Substitutions at the interface between an antibody Fv and YfcL

An aspartate near the start of a helix offers its charged side chain to the heavy chain of a designed antibody Fv. It belongs to the target, the YfcL protein from Alteromonadales, and lies in a mostly helical site where acidic residues mix with threonines and aliphatic side chains.

The target sequence is: MKNTLKSIQYGMLDCIEGEEEPAYTADDVTACITLLLEFMSTMESSEQTITTSTDHVDTLIVSLNTLNEECHNDLIAADEREEIRQFIEKVLLSAQVEMTMAVWPE

The starting design is: VH: QVQLVQSGAEVKKPGSSVKVSCKASGGTFTRYYIHWVRQAPGQGLEWIGRIDLSSGTTNYNQKFKGRATITADKSTSTAYMELSSLRSEDTAVYYCARQLEYTGTLGTYWGQGTLVTVSS VL: QIQLTQSPSSLSASVGDRVTITCSASSSDSPVYWYQQKPGKAPKAWIYYASFQYSGVPSRFSGSGSGTDYTLTISSLQPEDFATYYCQQIYDNPPTFGGGTKVEIK

The predicted pose of the binder on its target:
């Protein structure tokens, strides 16, 4: 799962490499990856139910949307949403929670 | 691009005060902290305190509480660190660093440093 | 407050050598962060969340560890890696740094 996050990080950083006026910075990428890492740590730290997992996913999505809005919605676009959605599902599977992330609201 | 630009070097006498500025520009602006860290010649890094630039809330290393005052001017995105009752042990390079909300680090962006020399 | 103990305080090694620097925390609240500092320059963010390279950090640098024990490894030391390396935690107040490890090239 950490390799998935390193792939997401690389993609986000590559999008801004060499740009004079990038839409987001390397610190914004670090903030995004840290939110995902903290979600994974939370899911690993205790037993989870569908209810607690839904709450953790909802909290994560709110934080990611807030960060993205600060980045003019350019940090997390459709490709990044799909990658992050796949990461969330891997974490849920690893925590043995049988749920599917339904829709990522924009 | 995010840049942190600090005020210039200072030479001070013991017992006086110094105020160092740190102007931030570029990047996202809604929520971040400015941290102050110092480094005495040949020594390691020592955290002084931080300010939430949006709310003005501050936190200090207990070692400096009562002598250090961190303030900010939100309209110019400038943070200030004032250290009073200066002693020769306060001779150091003073750095500011930006931490974005949601990160667990002082930040990727550091100022160039401000040398403060306290000599009698 | 959390104390970070770095080892060694200094070392000399040859170009091409594998170098390992350790950081031990007095309690296990969060992963550590690493900075590189060259003489006369501000520290640079190097590794975040124990094992993620910041933008522009060469792949020969890797971080690892969990709990209280963390390492920074340079797989093949290069002349430009001459610097002092600091570990740091910010989760517990006050933020603290390790004492630093000075790496010299023979």
């Amino acid at each position: 799962m950490k390799n998935t996050l390193k792939s997401i990080q690389y993609g986000m950083l590559d999008c801004i490499e060499g740009e004079e006026e990038p839409a987001y910075t390397a610190d914004d990428v670090t903030a995004c990856i840290t939110l995902l890492l903290e979600f994974m740590s939370t899911m690993e730290s205790s037993e989870q139910t569908i209810t607690t997992s839904t709450d953790h996913v909802d909290t994560l999505i709110v934080s990611l949307n807030t960060l993205n809005e600060e980045c003019h919605n350019d940090l997390i676009a459709a490709d990044e949403r799909e990658e992050i959605r796949q990461f969330i599902e891997k974490v849920l599977l690893s925590a043995q929670v049988e749920m599917t992330m339904a829709v990522w609201p924009e | 691009q995010v840049q942190l630009v600090q005020s210039g070097a200072e030479v001070k006498k013991p017992g006086s005060s110094v105020k160092v500025s740190c102007k931030a520009s570029g990047g996202t602006f809604t929520r971040y902290y400015i941290h102050w860290v110092r480094q005495a010649p040949g020594q390691g890094l020592e955290w002084i305190g931080r300010i939430d630039l949006s709310s003005g809330t501050t936190n200090y290393n207990q070692k400096f509480k009562g002598r250090a005052t961190i303030t900010a001017d939100k309209s110019t995105s400038t943070a200030y660190m004032e250290l009073s009752s200066l002693r020769s042990e306060d001779t150091a390079v003073y750095y500011c660093a930006r931490q974005l909300e949601y990160t667990g680090t002082l930040g990727t962006y550091w100022g160039q440093g401000t040398l403060v020399t306290v000599s009698s | 407050q959390i104390q970070l103990t770095q080892s060694p305080s200094s070392l000399s090694a040859s170009v091409g050598d594998r170098v390992t620097i350790t950081c031990s925390a007095s309690s296990s609240d969060s992963p550590v962060y690493w900075y590189q500092q060259k003489p006369g320059k501000a520290p640079k963010a190097w590794i975040y969340y124990a094992s993620f390279q910041y933008s522009g950090v060469p792949s020969r640098f890797s971080g690892s560890g969990s709990g209280t024990d963390y390492t920074l490894t340079i797989s093949s030391l290069q002349p430009e890696d001459f610097a002092t390396y600091y570990c740091q935690q910010i989760y517990d107040n006050p933020p603290t740094f390790g004492g630093g490890t000075k790496v010299e090239i023979k």

All structures here, and all judgments that a substitution strengthens, weakens or preserves binding, are computed rather than measured. Binder residues are marked HC for the heavy chain or LC for the light chain, and are numbered sequentially along each chain. Each round starts from the best design so far, called the parent sequence.

In round 1, HC G107R in CDR-H3 is predicted to make the Fv a far poorer binder than the starting design. The glycine only grazes target D27, and with arginine in its place the complex cannot be modelled reliably. A positive charge near an aspartate might seem attractive, but the loop may need the small size or backbone freedom of glycine. The substitution is dropped.

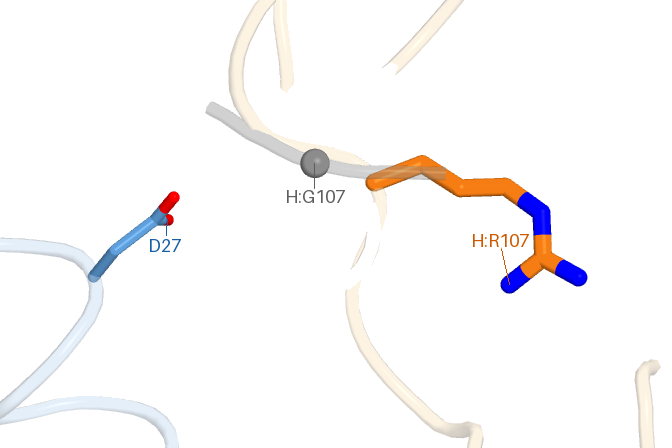
HC G107R is shown beside target D27, with the old side chain in gray, the new one in orange and the target in blue. Dashes in these pictures mark polar contacts in a single prediction; the description keeps to bonds found in a majority of the models.

Round 2 pairs HC L53M in CDR-H2 with HC T105S in CDR-H3, which leaves predicted binding about as strong as before. Neither position holds a lasting contact with the target, before or after. Elsewhere, HC F29 settles against target L67 and E70 and the HC T30 backbone bonds to E70, while LC Y48 loses its packing and LC Q53 its backbone bond with target Q9. These shifts may offset each other, and the parent sequence stays.

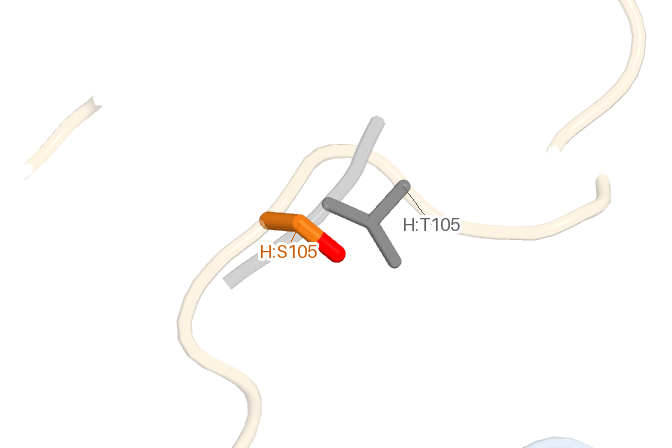
HC T105S is shown with no target residue near enough to be drawn.

Round 3 examines HC T108S in CDR-H3, and computed binding is enhanced. The threonine hydrogen-bonds to target D27 through both side chain and backbone, whereas serine, which lacks the methyl group, keeps the side-chain bond. HC R31 gains a salt bridge with target E70 and the HC T103 backbone bonds to target T34, although the same contacts with target Q9 lapse as in round 2. The smaller residue may let the heavy chain seat more favorably while retaining a hydroxyl for the aspartate. This variant becomes the parent sequence.

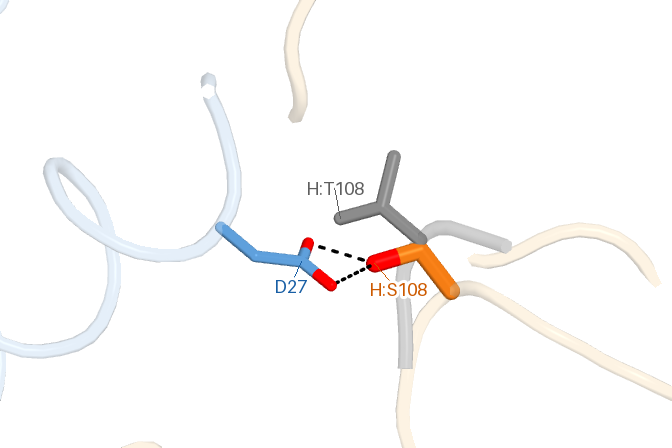
HC T108S is shown with target D27.

For HC R31S, in round 4, the predicted change in binding is a large decrease. This CDR-H1 arginine forms salt bridges with target D28 and E70 and also lies against E70. Serine has neither the charge nor the reach to span these acids, which probably explains why no credible bound arrangement emerges. The arginine is kept.

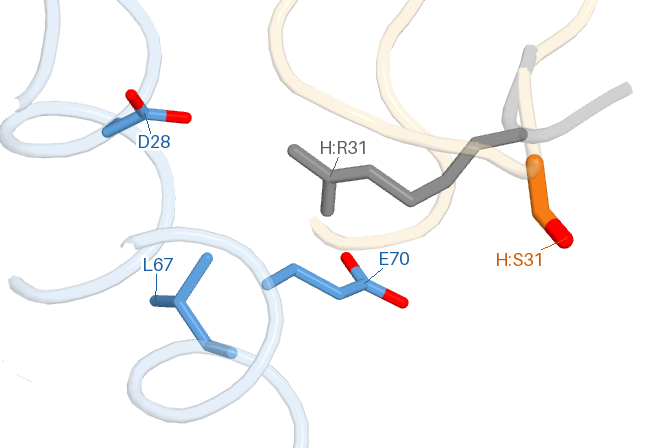
HC R31S is shown with target D28, L67 and E70.

The round 5 variant, carrying HC S108H and LC Y48T, is expected to bind less strongly. The histidine rests against target A26 and gives up the serine's hydrogen bond to target D27. In the LC framework, the tyrosine bonds to target Q9 and covers target T30 and I33, while the shorter threonine bonds to target T34 instead. New HC contacts appear at target E20 and T25, but CDR-H3 loses contacts with target T30, T34 and L35. Either substitution could be responsible, and neither is retained.

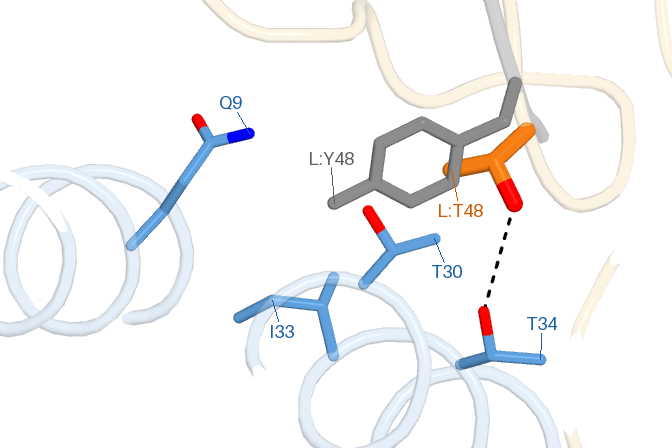
LC Y48T is shown with target Q9, T30, I33 and T34.

If we introduce HC E101L and LC Q53T, as in round 6, the prediction is looser binding. The CDR-H3 glutamate brushes target A31, and leucine finds no stable partner. In CDR-L2, threonine exchanges the glutamine's marginal contact with target Q9 and Y10 for a backbone bond to Q9. HC Y102 gains packing against target T66, but the backbone bonds from HC T103 to target T34 and from LC S51 to target K6 disappear. The cost cannot be assigned to one substitution, and both are discarded.

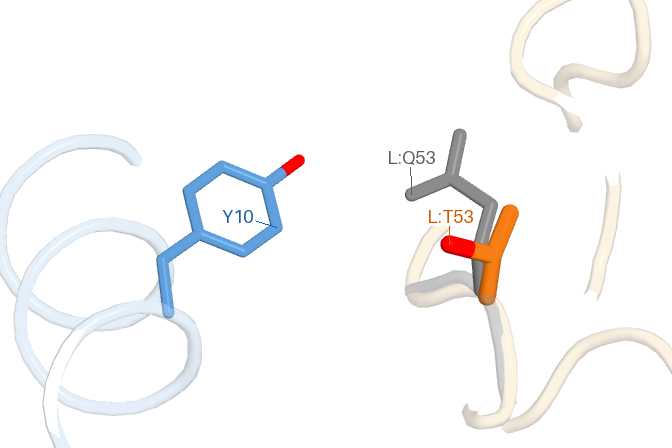
LC Q53T is shown with target Y10.

In round 7, HC G104I and LC F52H together make the Fv a far poorer predicted binder than the parent sequence. The CDR-H3 glycine lies just within reach of target T34, while the CDR-L2 phenylalanine nestles among target K2, L5, K6, I33 and L37. The variant cannot be placed on the target with confidence. Histidine may be too polar for this patch of aliphatic residues and lysine stems, or isoleucine may crowd the HC loop. Neither goes forward.

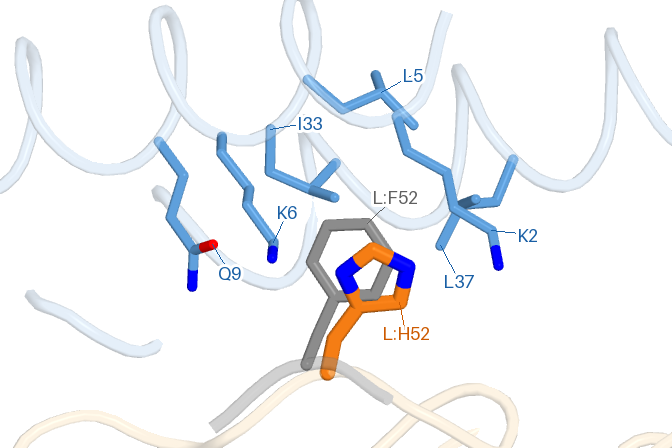
LC F52H is shown with target K2, L5, K6, Q9, I33 and L37.

In round 8, HC R98K renders the Fv weaker in its modelled binding. The arginine, at the base of CDR-H3, only skims target D27, and lysine makes no persistent contact. LC Q53 regains its backbone bond to target Q9, while HC T103 loses its own to target T34. These contacts do not readily explain the decline, but positive charge alone seems insufficient here, and arginine stays.

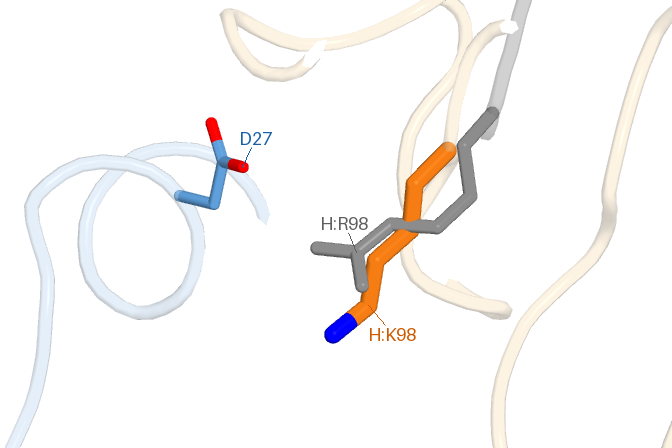
HC R98K is shown with target D27.

Round 9 examines LC Y49H with LC F52Y, and predicted binding is greatly diminished. Both original CDR-L2 rings lean on target L37, with LC F52 also filling the patch around target L5 and I33. No dependable complex is obtained for the variant. Both replacements are aromatic but more polar, which may suit this surface poorly, although their effects cannot be separated. The parent sequence is unchanged.

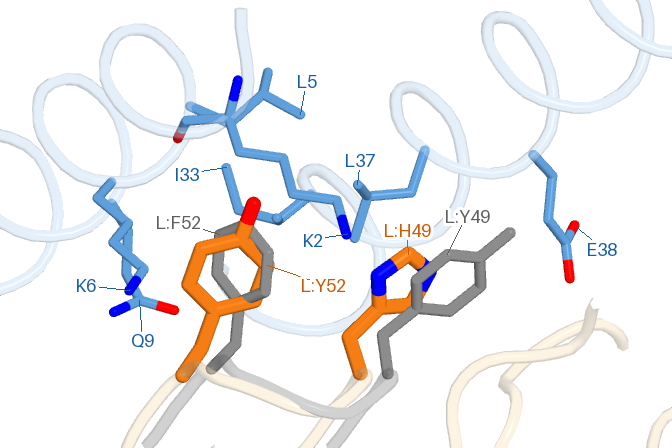
LC F52Y and LC Y49H are laid onto the earlier design's pose, with target K2, L5, K6, Q9, I33, L37 and E38.

For HC Y102W, in round 10, there is essentially no computed change in binding. The CDR-H3 tyrosine lies against target A31, L35 and S63, and tryptophan keeps L35 while shifting toward target T66, L67 and E70. The LC contacts with target Q9 lost in round 3 return, and the HC T103 bond to target T34 is lost. This surface appears to accept either large ring, and without a clear gain the tyrosine remains.

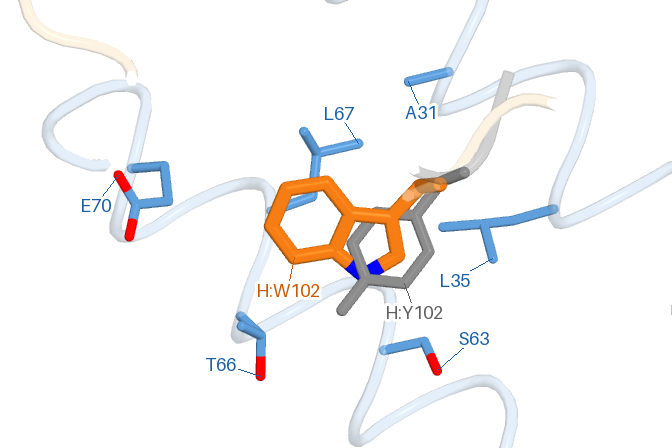
HC Y102W is shown with target A31, L35, S63, T66, L67 and E70.

The round 11 variant, combining HC Y102W with LC F52H, is expected to bind far less strongly. The parent sequence sets these rings against the surfaces around target L35 and I33, respectively, but the variant has no reliable bound structure. Because the tryptophan is tolerated alone, LC F52H is the likely cause, plausibly through a loss of nonpolar packing. The pair is set aside.

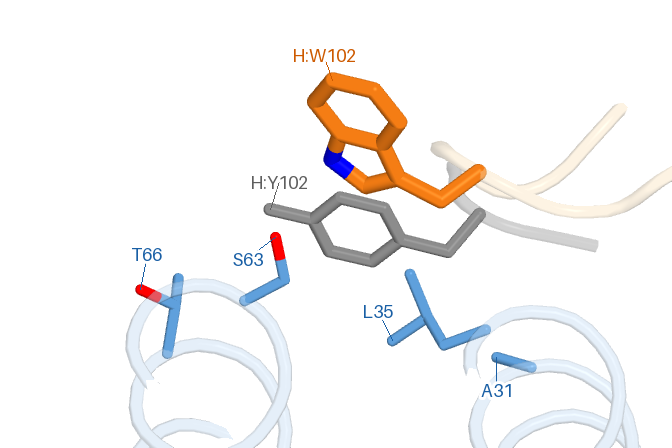
HC Y102W is laid onto the earlier design's pose, with target A31, L35, S63 and T66.

If we introduce LC Y48Q and LC F52Q, in round 12, we see much looser modelled binding. The original rings share target I33, and the tyrosine also covers target T30 and bonds to target Q9. With the glutamines, the position of the Fv becomes uncertain. A flexible amide can form hydrogen bonds but probably cannot replace a broad aromatic face. Neither substitution is kept.

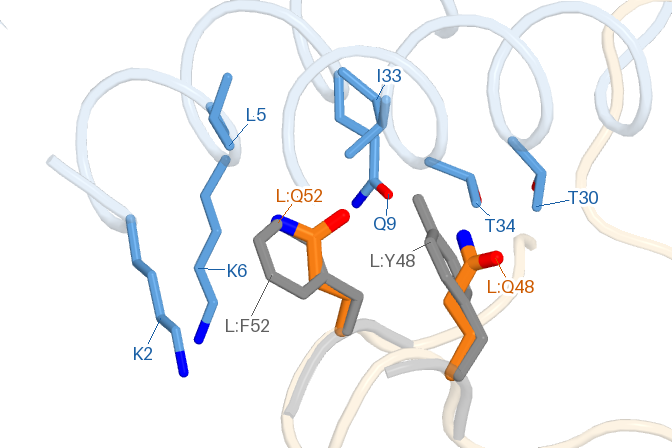
LC F52Q and LC Y48Q are laid onto the earlier design's pose, with target K2, L5, K6, Q9, T30, I33 and T34.

Relative to the parent sequence, LC F52V in round 13 makes the Fv a far poorer binder by prediction. Where phenylalanine spans target K2, L5, K6, I33 and L37, valine scarcely reaches target Q9 and L37. The backbone bonds from HC T103 to target T34 and from LC S51 to target K6 also vanish. This substitution isolates the position and suggests that it needs size and shape as well as hydrophobicity. Phenylalanine is retained.

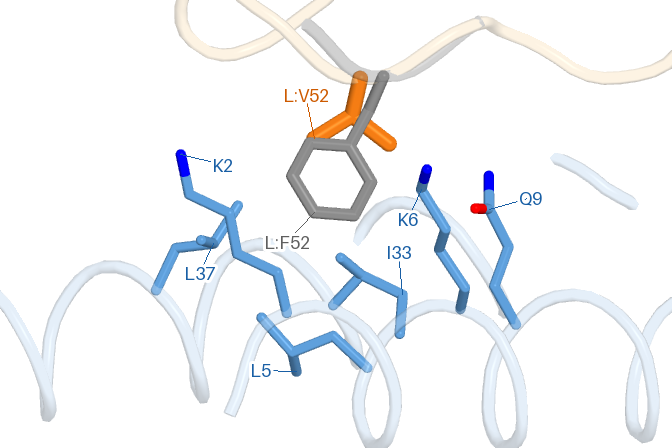
LC F52V is shown with target K2, L5, K6, Q9, I33 and L37.

In round 14, HC F29H with LC P94I renders the Fv stronger in its predicted binding. The CDR-H1 phenylalanine has no settled contact, whereas histidine hydrogen-bonds to target D28 and rests against target E70. Its neighbors also engage E70, with HC T28 bonding to the glutamate's backbone and HC T30 bonding through its own backbone and side chain. The bonds from HC T103 to target T34 and from LC S51 to target K6 are lost, so neither seems essential. LC position 94, in CDR-L3, has no regular contact in either form. A polar ring beside acidic residues is the more obvious explanation, but neither substitution is tested alone. Both enter the parent sequence.

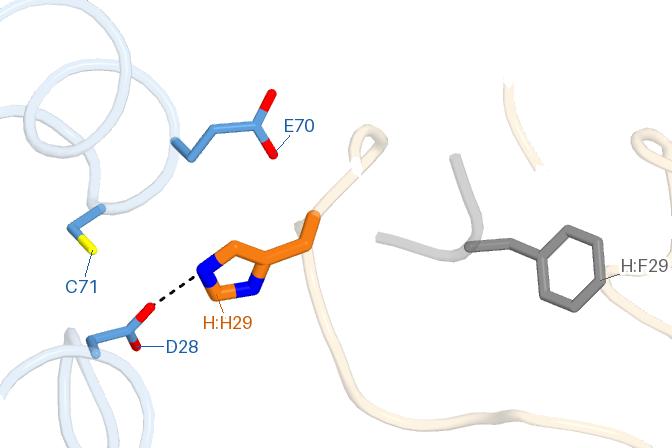
HC F29H is shown with target D28, E70 and C71, with the old binder laid onto the new pose.

Round 15 examines LC Q53L, and computed binding is essentially unaffected. The glutamine makes glancing contact with target Q9 and Y10, and leucine forms a backbone bond to Q9. Such a bond does not use the side chain, which may be why the added hydrophobicity brings little. The glutamine stays.

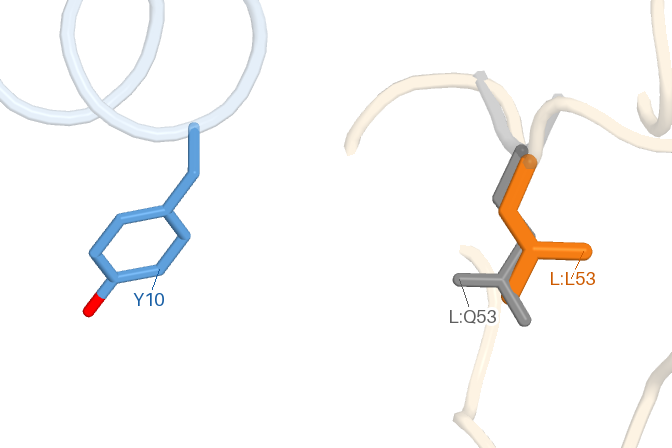
LC Q53L is shown with target Y10.

For HC Y102V with LC Y49F, in round 16, the predicted change in binding is a decrease. HC Y102 presses against target L35, S63 and L67, while valine only brushes the leucines. At LC position 49, phenylalanine keeps target L37 and E38 but loses T34. Packing against target D28 passes from HC L100 to HC H29. Loss of the large HC ring is a plausible cause, though the missing LC hydroxyl may contribute, and neither substitution is adopted.

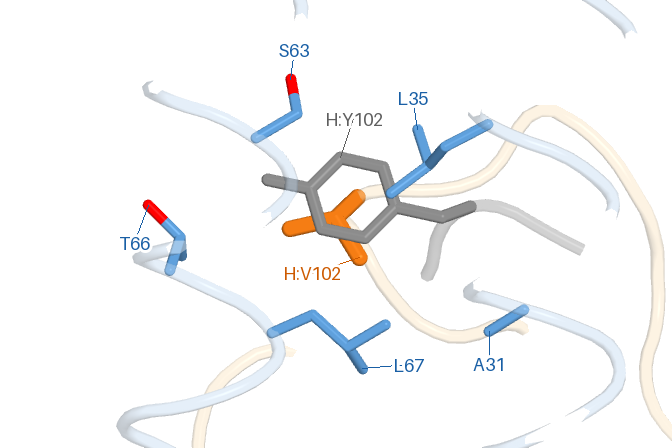
HC Y102V is shown with target A31, L35, S63, T66 and L67.

The best design overall carries HC F29H, HC T108S and LC P94I. It is predicted to bind far better than the starting design, with moderate confidence in the modelled interface.

Its sequence is: VH: QVQLVQSGAEVKKPGSSVKVSCKASGGTHTRYYIHWVRQAPGQGLEWIGRIDLSSGTTNYNQKFKGRATITADKSTSTAYMELSSLRSEDTAVYYCARQLEYTGTLGSYWGQGTLVTVSS VL: QIQLTQSPSSLSASVGDRVTITCSASSSDSPVYWYQQKPGKAPKAWIYYASFQYSGVPSRFSGSGSGTDYTLTISSLQPEDFATYYCQQIYDNIPTFGGGTKVEIK

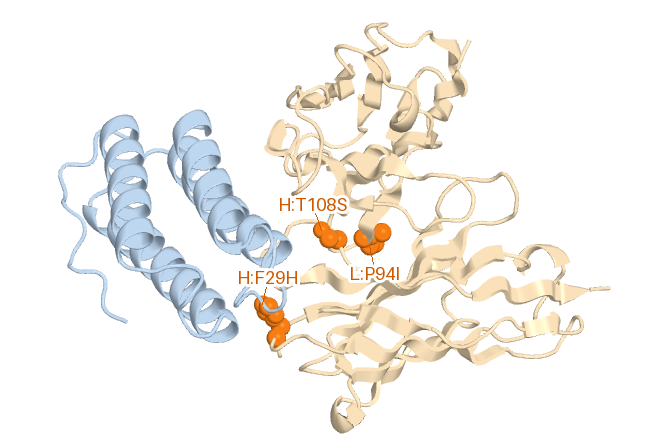
The whole final complex is shown with the target in pale blue, the binder in pale orange and the side chains that differ from the start as orange spheres.

The predictions favor a binder that meets the acidic part of YfcL with hydrogen-bond donors and a well-placed positive charge. A small hydroxyl side chain at HC 108 suits target D27, and arginine at HC 31 pairs with target E70, supported by HC T28 and HC T30. Histidine at HC 29 reaches target D28, although its benefit is seen only alongside LC P94I. The nonpolar surfaces favor large rings: phenylalanine at LC 52 among target L5, I33 and L37, tyrosines at LC 48 and LC 49 beside it, and tyrosine or tryptophan at HC 102 over target L35 and L67.

The predictions argue against shrinking LC F52, and every variant with a more polar residue there also fares much worse, though always with a second substitution. They likewise disfavor serine at HC 31, arginine in place of HC G107 and lysine in place of HC R98. Even on this acidic surface, a positive charge appears useful only where the side chain that carries it fits.